User: Which surface does this minibinder cover on its target, a Roadblock/LAMTOR2 domain-containing protein from the TACK group?

Target sequence: MAVGLKPDLEKILEDLLEDLREDIVGCAFIRLNGSIIAAKLPSREDKHMVATLSATINDAARKLCVSLKRGEHLRTLIEGSGGKIVLMPIGRGVVLVAVTSEEPNLGLILIEMEKAAEYVKALLKEPRRSEFLSPV

Starting binder: SKEELEKLRAEAKARMDDLKEKIDEKAEEYGEEDPRVQKLYQMLFKVATLYYVNFAANKDKVKAGIEAVEKALAEV

The two are predicted to dock like this:
Amino acid sequence: MAVGLKPDLEKILEDLLEDLREDIVGCAFIRLNGSIIAAKLPSREDKHMVATLSATINDAARKLCVSLKRGEHLRTLIEGSGGKIVLMPIGRGVVLVAVTSEEPNLGLILIEMEKAAEYVKALLKEPRRSEFLSPV
Amino acid sequence: SKEELEKLRAEAKARMDDLKEKIDEKAEEYGEEDPRVQKLYQMLFKVATLYYVNFAANKDKVKAGIEAVEKALAEV
């Protein structure tokens, strides 16, 4: 399913980093089972930890939105003293993760992440792309 | 002791990372949608969550979970 999409997702992450090079230090597409589809994170970062905790937090946030009748979970913002982490579910069990610099332009980050998410959603709807994602 | 705990933490981390790499290899071989691959990822995810959330409190569960994933992987 997602195996054939991996090169497209890697390119999307490369473009996201380029467009946001002053505001993010890394990004990734992960699955809700904690696996990594594609990641562009600094080499020193524990990608396994990032994927695991991001999936756990995203699932909890989604459940909280449902439980408190706040509707569909759109994103989670984690604000640390040294920067922020943004989790954006994009459907089909995929989450886009961004790790920001210390003083990011959060508005720009959210806009670009929304664009990336919409592009991925469009790729999944294309008949040729959907067929390519199917295991054979 | 703290020193013993940190040694156990490092050993568990290494085993979990090794399992992730091996499961990734199975996903390349059989496809990520393969039910056996999906189950392995689910099992590892539960172990990794316990590890990263609170290793000290979960160290016995983490150890048992790692062993279970290793056994399941060997059958795939």

Reply: It covers the face of the target helix running through His48, Met49, Thr52, Leu53 and Thr56, along with nearby Arg31 and the loop residues Asn33, Gly34, Ser35 and Asp46. Every structure and binding effect here is computed, and however believable, none is measured. Each trial mutates the binder and is compared with the reference, the best design so far.

User: Say we engineer F45Y into the binder. Gain, loss, or no real change?

Reply: A large predicted loss. Phe45, on the binder's second helix, rests against the target's Asn33, Gly34, Thr52 and Ala55. With tyrosine, no reliable bound arrangement emerges, perhaps because the added hydroxyl finds neither room nor a partner.

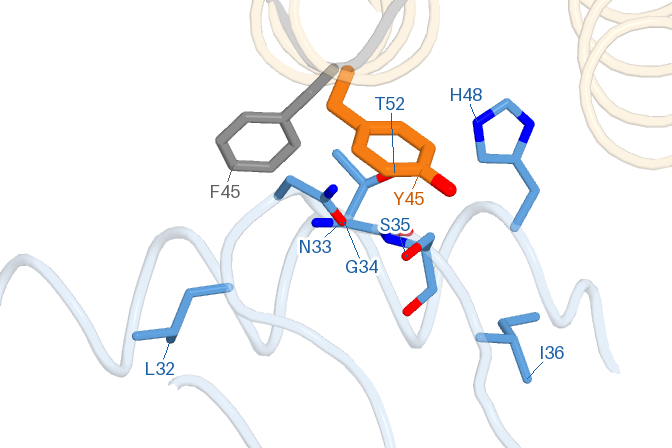
F45Y overlaid on the earlier pose near target Asn33, Gly34 and Thr52, with the old side chain gray, the new one orange and target residues blue. Each close-up shows one of several predicted models, with close polar atoms joined by dashes; a bond that most other predictions lack is treated as absent in the text.

User: Does T49Y gain or lose affinity compared with the reference?

Reply: It is predicted to lose heavily. Thr49, also on the second helix, hydrogen-bonds to the target's Thr56. The variant cannot be placed with confidence; a bulky ring may not fit where the small threonine does.

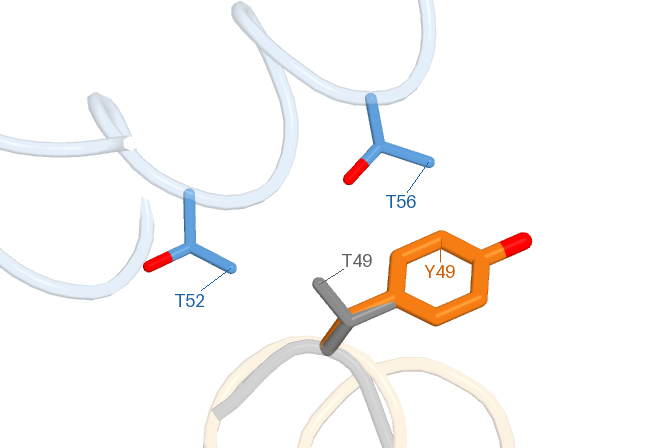
T49Y overlaid on the earlier pose, with target Thr52 and Thr56.

User: True or false: K20Y strengthens binding.

Reply: True, predicted binding improves greatly. Lys20, on the first helix, lies against the target's Ile36 and His48. Tyrosine keeps the His48 contact and hydrogen-bonds to target Thr52, so its ring and hydroxyl both seem useful. Binder Lys13 loses its salt bridge to target Asp46, while binder Asp17 loses a hydrogen bond to His48 but escapes the like charge of Asp46. This becomes the reference.

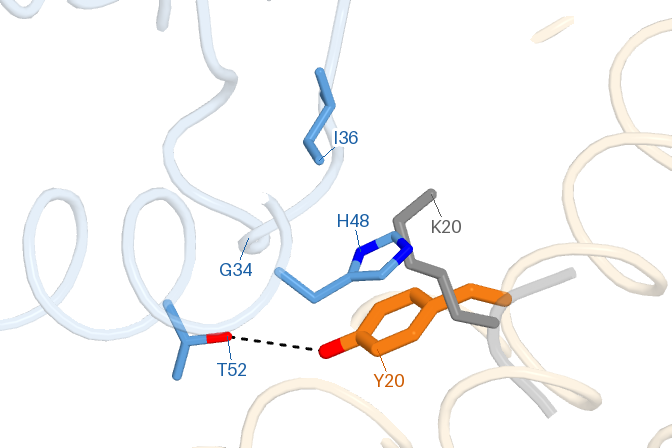
K20Y with target Gly34, Ile36, His48 and Thr52.

User: Suppose we then make Y20T. Gain, loss, or no real change?

Reply: A large loss in the prediction. Threonine only grazes the target's His48 and drops the bond to Thr52, probably being too short. Binder Lys13 and Tyr52 regain polar contacts with target Asp46, which evidently do not compensate.

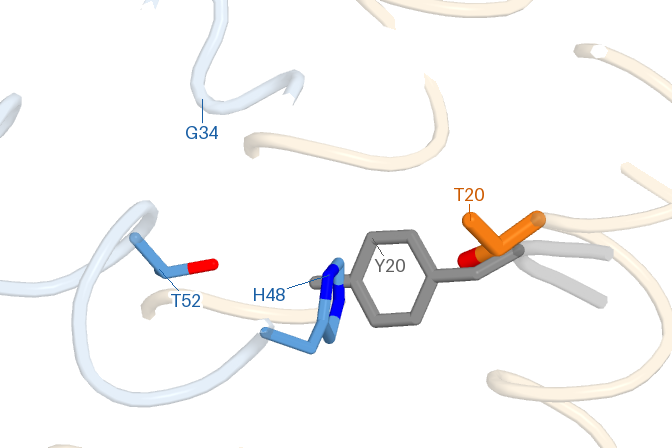
Y20T with target Gly34, His48 and Thr52.

User: Explain whether Y52L gains or loses affinity.

Reply: It loses a great deal of predicted affinity. Tyr52, on the binder's second helix, spans the target's His48, Met49, Thr52 and Leu53. Leucine keeps all but His48, suggesting that the broad ring provides coverage a smaller hydrophobic group cannot.

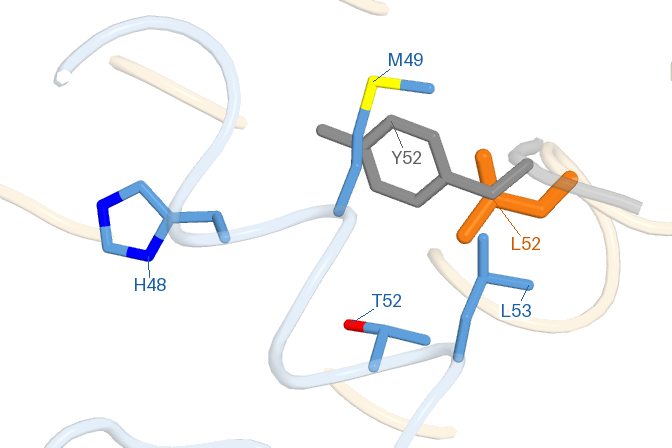
Y52L with target His48, Met49, Thr52 and Leu53.

User: True or false: F45N tightens binding.

Reply: False; modelled binding gets weaker. Asparagine still meets the target's Asn33 and Gly34 and hydrogen-bonds to Thr52, but leaves Ala55. Binder Gln38 gains a hydrogen bond to Asn33, while binder Tyr41 and Tyr52 lose contact with Asn33 and His48, respectively. Polar bonds seem a poor exchange for packing here.

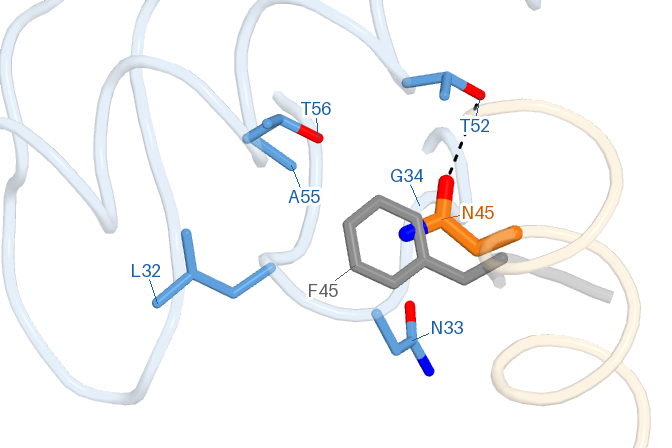
F45N with target Asn33, Gly34, Thr52 and Ala55.

User: Say we put in F45L. Gain, loss, or no real change?

Reply: A predicted gain. Leucine touches the target's Asn33 and Thr52, giving up phenylalanine's contacts with Gly34 and Ala55. The contacts alone do not explain this, though a compact nonpolar side chain may sit more comfortably between the target's loop and helix. The reference now carries K20Y and F45L.

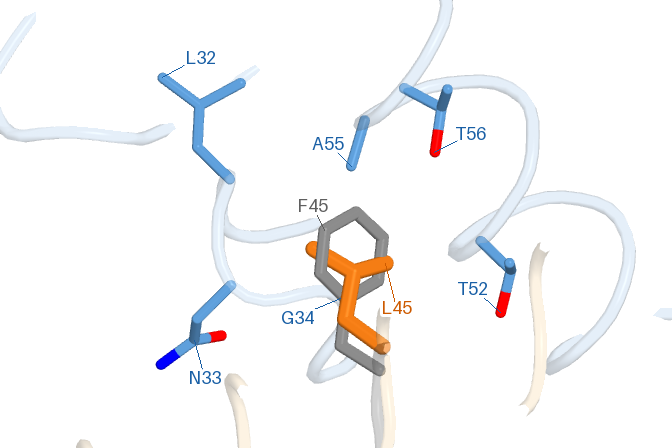
F45L with target Asn33, Gly34, Thr52 and Ala55.

User: Does E28R gain or lose affinity against that reference?

Reply: Neither; predicted affinity is about the same. At this first-helix position, neither glutamate nor arginine makes lasting contact with the target, which probably explains why reversing the charge matters little. Binder Thr49 gains packing against target Thr56, but the reference stays.

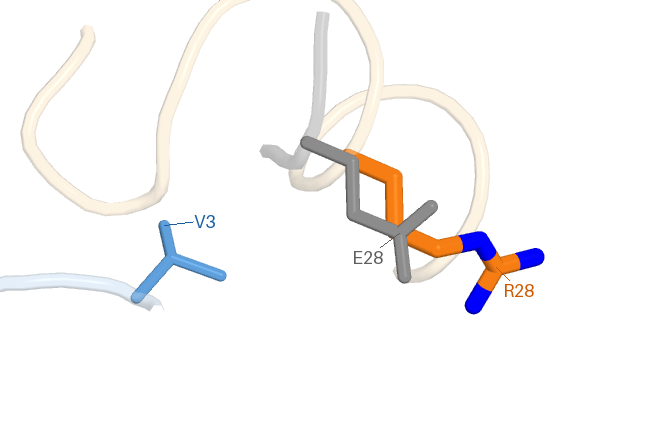
E28R with target Val3.

User: True or false: Y52V strengthens binding.

Reply: False; it is predicted to be far weaker, with no dependable bound structure. Valine is probably too short to replace tyrosine across the target's His48, Met49, Thr52 and Leu53, and its branching suits helices poorly.

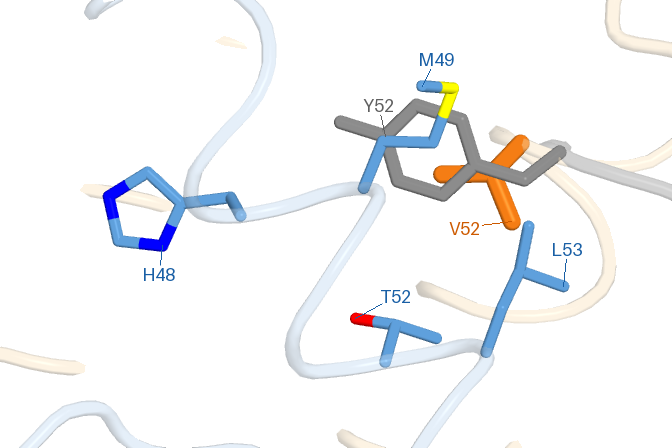
Y52V with target His48, Met49, Thr52 and Leu53.

User: Say we make Y52L again, now with Leu45 in the binder. Gain, loss, or no real change?

Reply: A large computed loss. Leucine again touches the target's Met49, Thr52 and Leu53 but misses His48, so the mutation at binder position 45 does not rescue it.

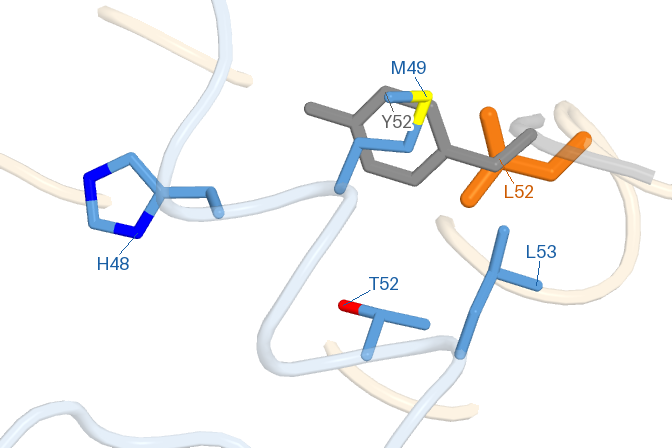
Y52L with target His48, Met49, Thr52 and Leu53.

User: Explain whether Y52S gains or loses affinity.

Reply: Predicted affinity falls sharply, and the binder's placement becomes uncertain. Serine keeps a hydroxyl, but without the ring it presumably cannot cover the target helix from His48 to Leu53.

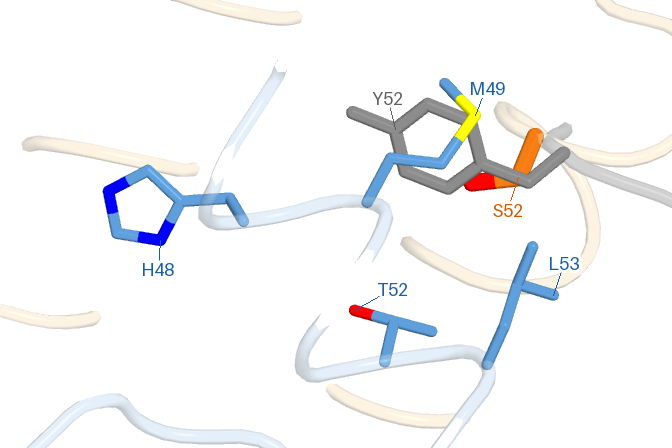
Y52S with target His48, Met49, Thr52 and Leu53.

User: True or false: D17N improves binding.

Reply: False; predicted binding is essentially unchanged. In the reference, Asp17 on the first helix only brushes the target's His48, and asparagine does likewise. The charge seems unimportant at so marginal a contact, and Asp17 stays.

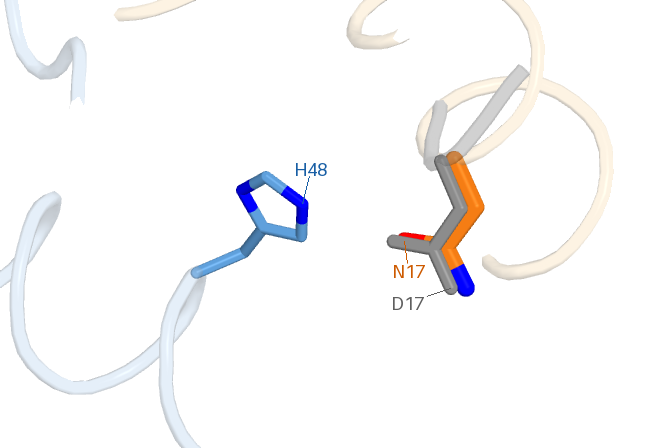
D17N with target His48.

User: Suppose we introduce A48I. Gain, loss, or no real change?

Reply: A predicted loss. Alanine and isoleucine both meet the target's Thr52 from the binder's second helix, but the neighbors rearrange. Binder Tyr52 loses contact with target His48 and Thr52, binder Tyr20 switches its hydrogen bond from Thr52 to the target's Gly34 backbone, and binder Asp17 bonds to His48. The extra bulk likely pushes both tyrosines out of place.

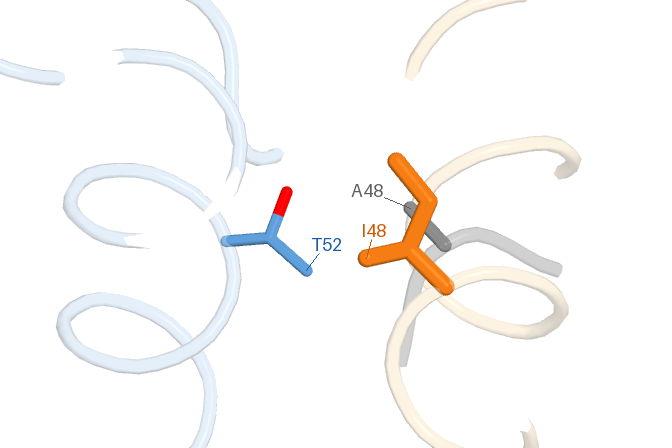
A48I with target Thr52.

User: Does Y20L gain or lose affinity?

Reply: It loses much of its predicted affinity. The binder shifts, and leucine meets the target's Asn33 instead of His48 and Thr52. Binder Tyr41 leaves target Asn33 and Ser35, and binder Glu32 moves from target Arg31 to Arg92, with binder Asp24 taking over the Arg31 salt bridge. Hydrophobicity alone apparently cannot replace tyrosine's reach and hydroxyl.

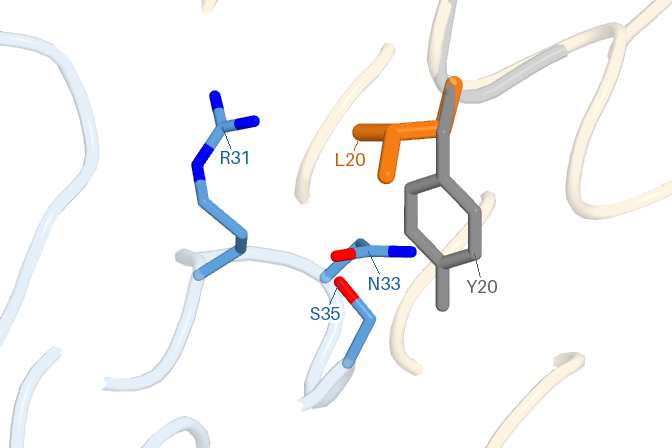
Y20L, with the old binder overlaid on the new pose, near target Arg31, Asn33 and Ser35.

User: True or false: L45P strengthens binding.

Reply: False; modelled binding is much weaker. The binder moves, and proline touches the target's Gly34 and Ser35 instead of Asn33 and Thr52. Binder Tyr20, Glu32 and Tyr41 lose their links to target Thr52, Arg31 and Asn33, respectively, although binder Lys13 and Tyr52 engage target Asp46. Lacking a backbone amide hydrogen, proline probably distorts the second helix.

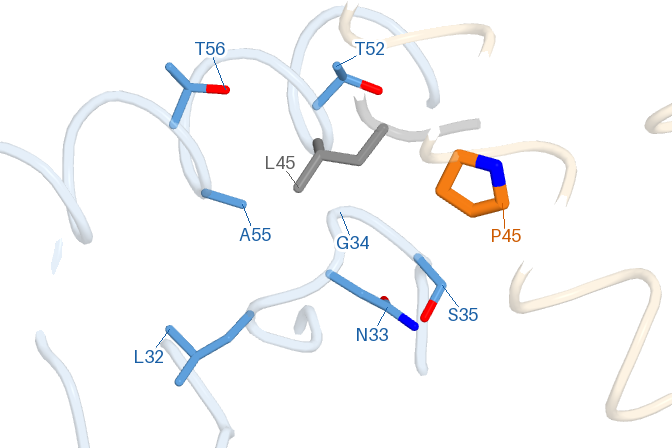
L45P with target Asn33, Gly34, Ser35 and Thr52.

User: Say we engineer in Y52H. Gain, loss, or no real change?

Reply: A predicted loss, though milder than with leucine, valine or serine. Histidine retains the target's Met49, Thr52 and Leu53 but misses His48. Leucine has the same contacts, so they do not explain the difference; a flat ring may partly imitate tyrosine.

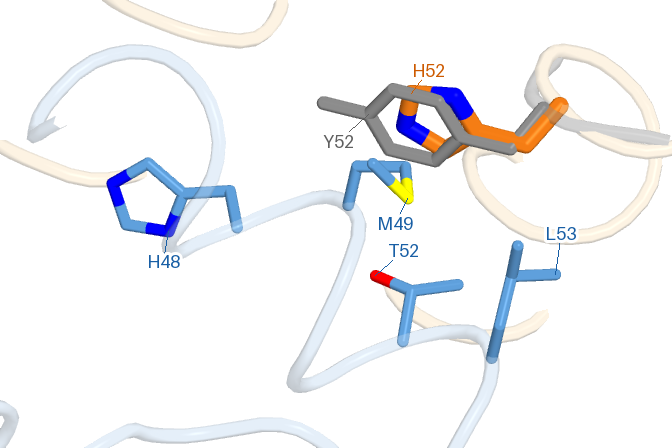
Y52H with target His48, Met49, Thr52 and Leu53.

User: Explain whether Q38E gains or loses affinity.

Reply: It gains predicted affinity. Gln38, on the second helix, makes only glancing contact with the target's Asn33, whereas glutamate hydrogen-bonds to it. A charged carboxylate is plausibly the stronger acceptor. This mutation is kept.

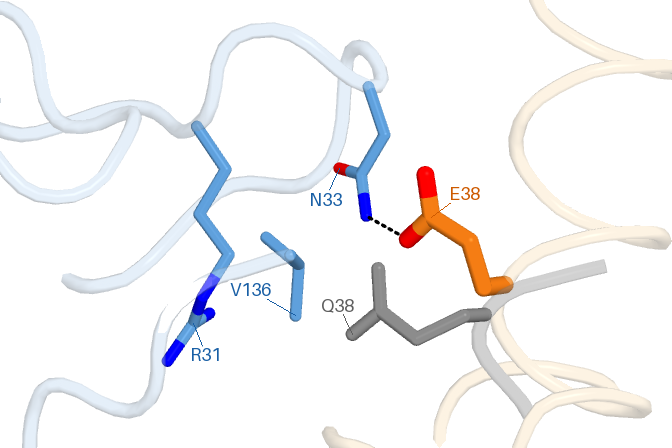
Q38E with target Arg31, Asn33 and Val136.

User: Which design comes out best overall?

Reply: The one combining K20Y, F45L and Q38E. It is predicted to bind far better than the starting binder, with a confidently modelled interface.

Final binder: SKEELEKLRAEAKARMDDLYEKIDEKAEEYGEEDPRVEKLYQMLLKVATLYYVNFAANKDKVKAGIEAVEKALAEV

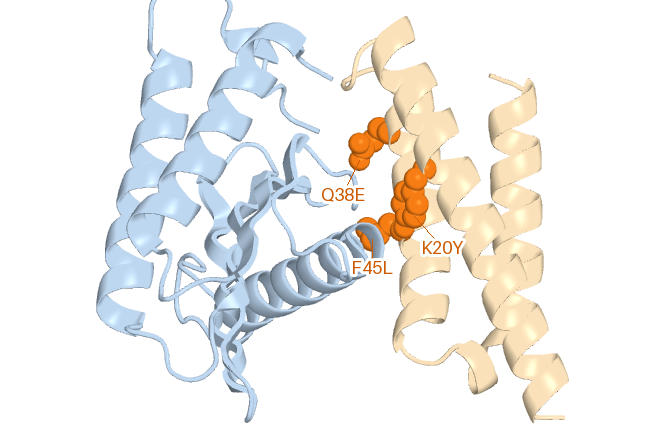
The whole final complex, with the target pale blue, the binder pale orange and side chains that differ from the start as orange spheres.

User: So what does this target want from a binder?

Reply: The predictions favor tyrosines at binder positions 20 and 52. Tyr20 lies against the target's His48 and hydrogen-bonds to Thr52, while Tyr52 covers the target helix from His48 to Leu53 and, in the final model, bonds to Asp46. Nearby, they favor a medium-sized nonpolar leucine at binder position 45, a small alanine at 48, and a threonine at 49 that bonds to target Thr56.

Toward the edge, they favor an acceptor such as binder Glu38 for target Asn33. Binder Tyr41 and Gln42 also lie against Asn33, and binder Lys13 and Glu32 form salt bridges with target Asp46 and Arg31, though none of these binder residues is tested directly. The charge changes tried at binder positions 17 and 28 matter little. The predictions argue against shrinking either of the tyrosines at 20 and 52, adding bulk at 48 or 49, and placing a polar side chain or proline at 45.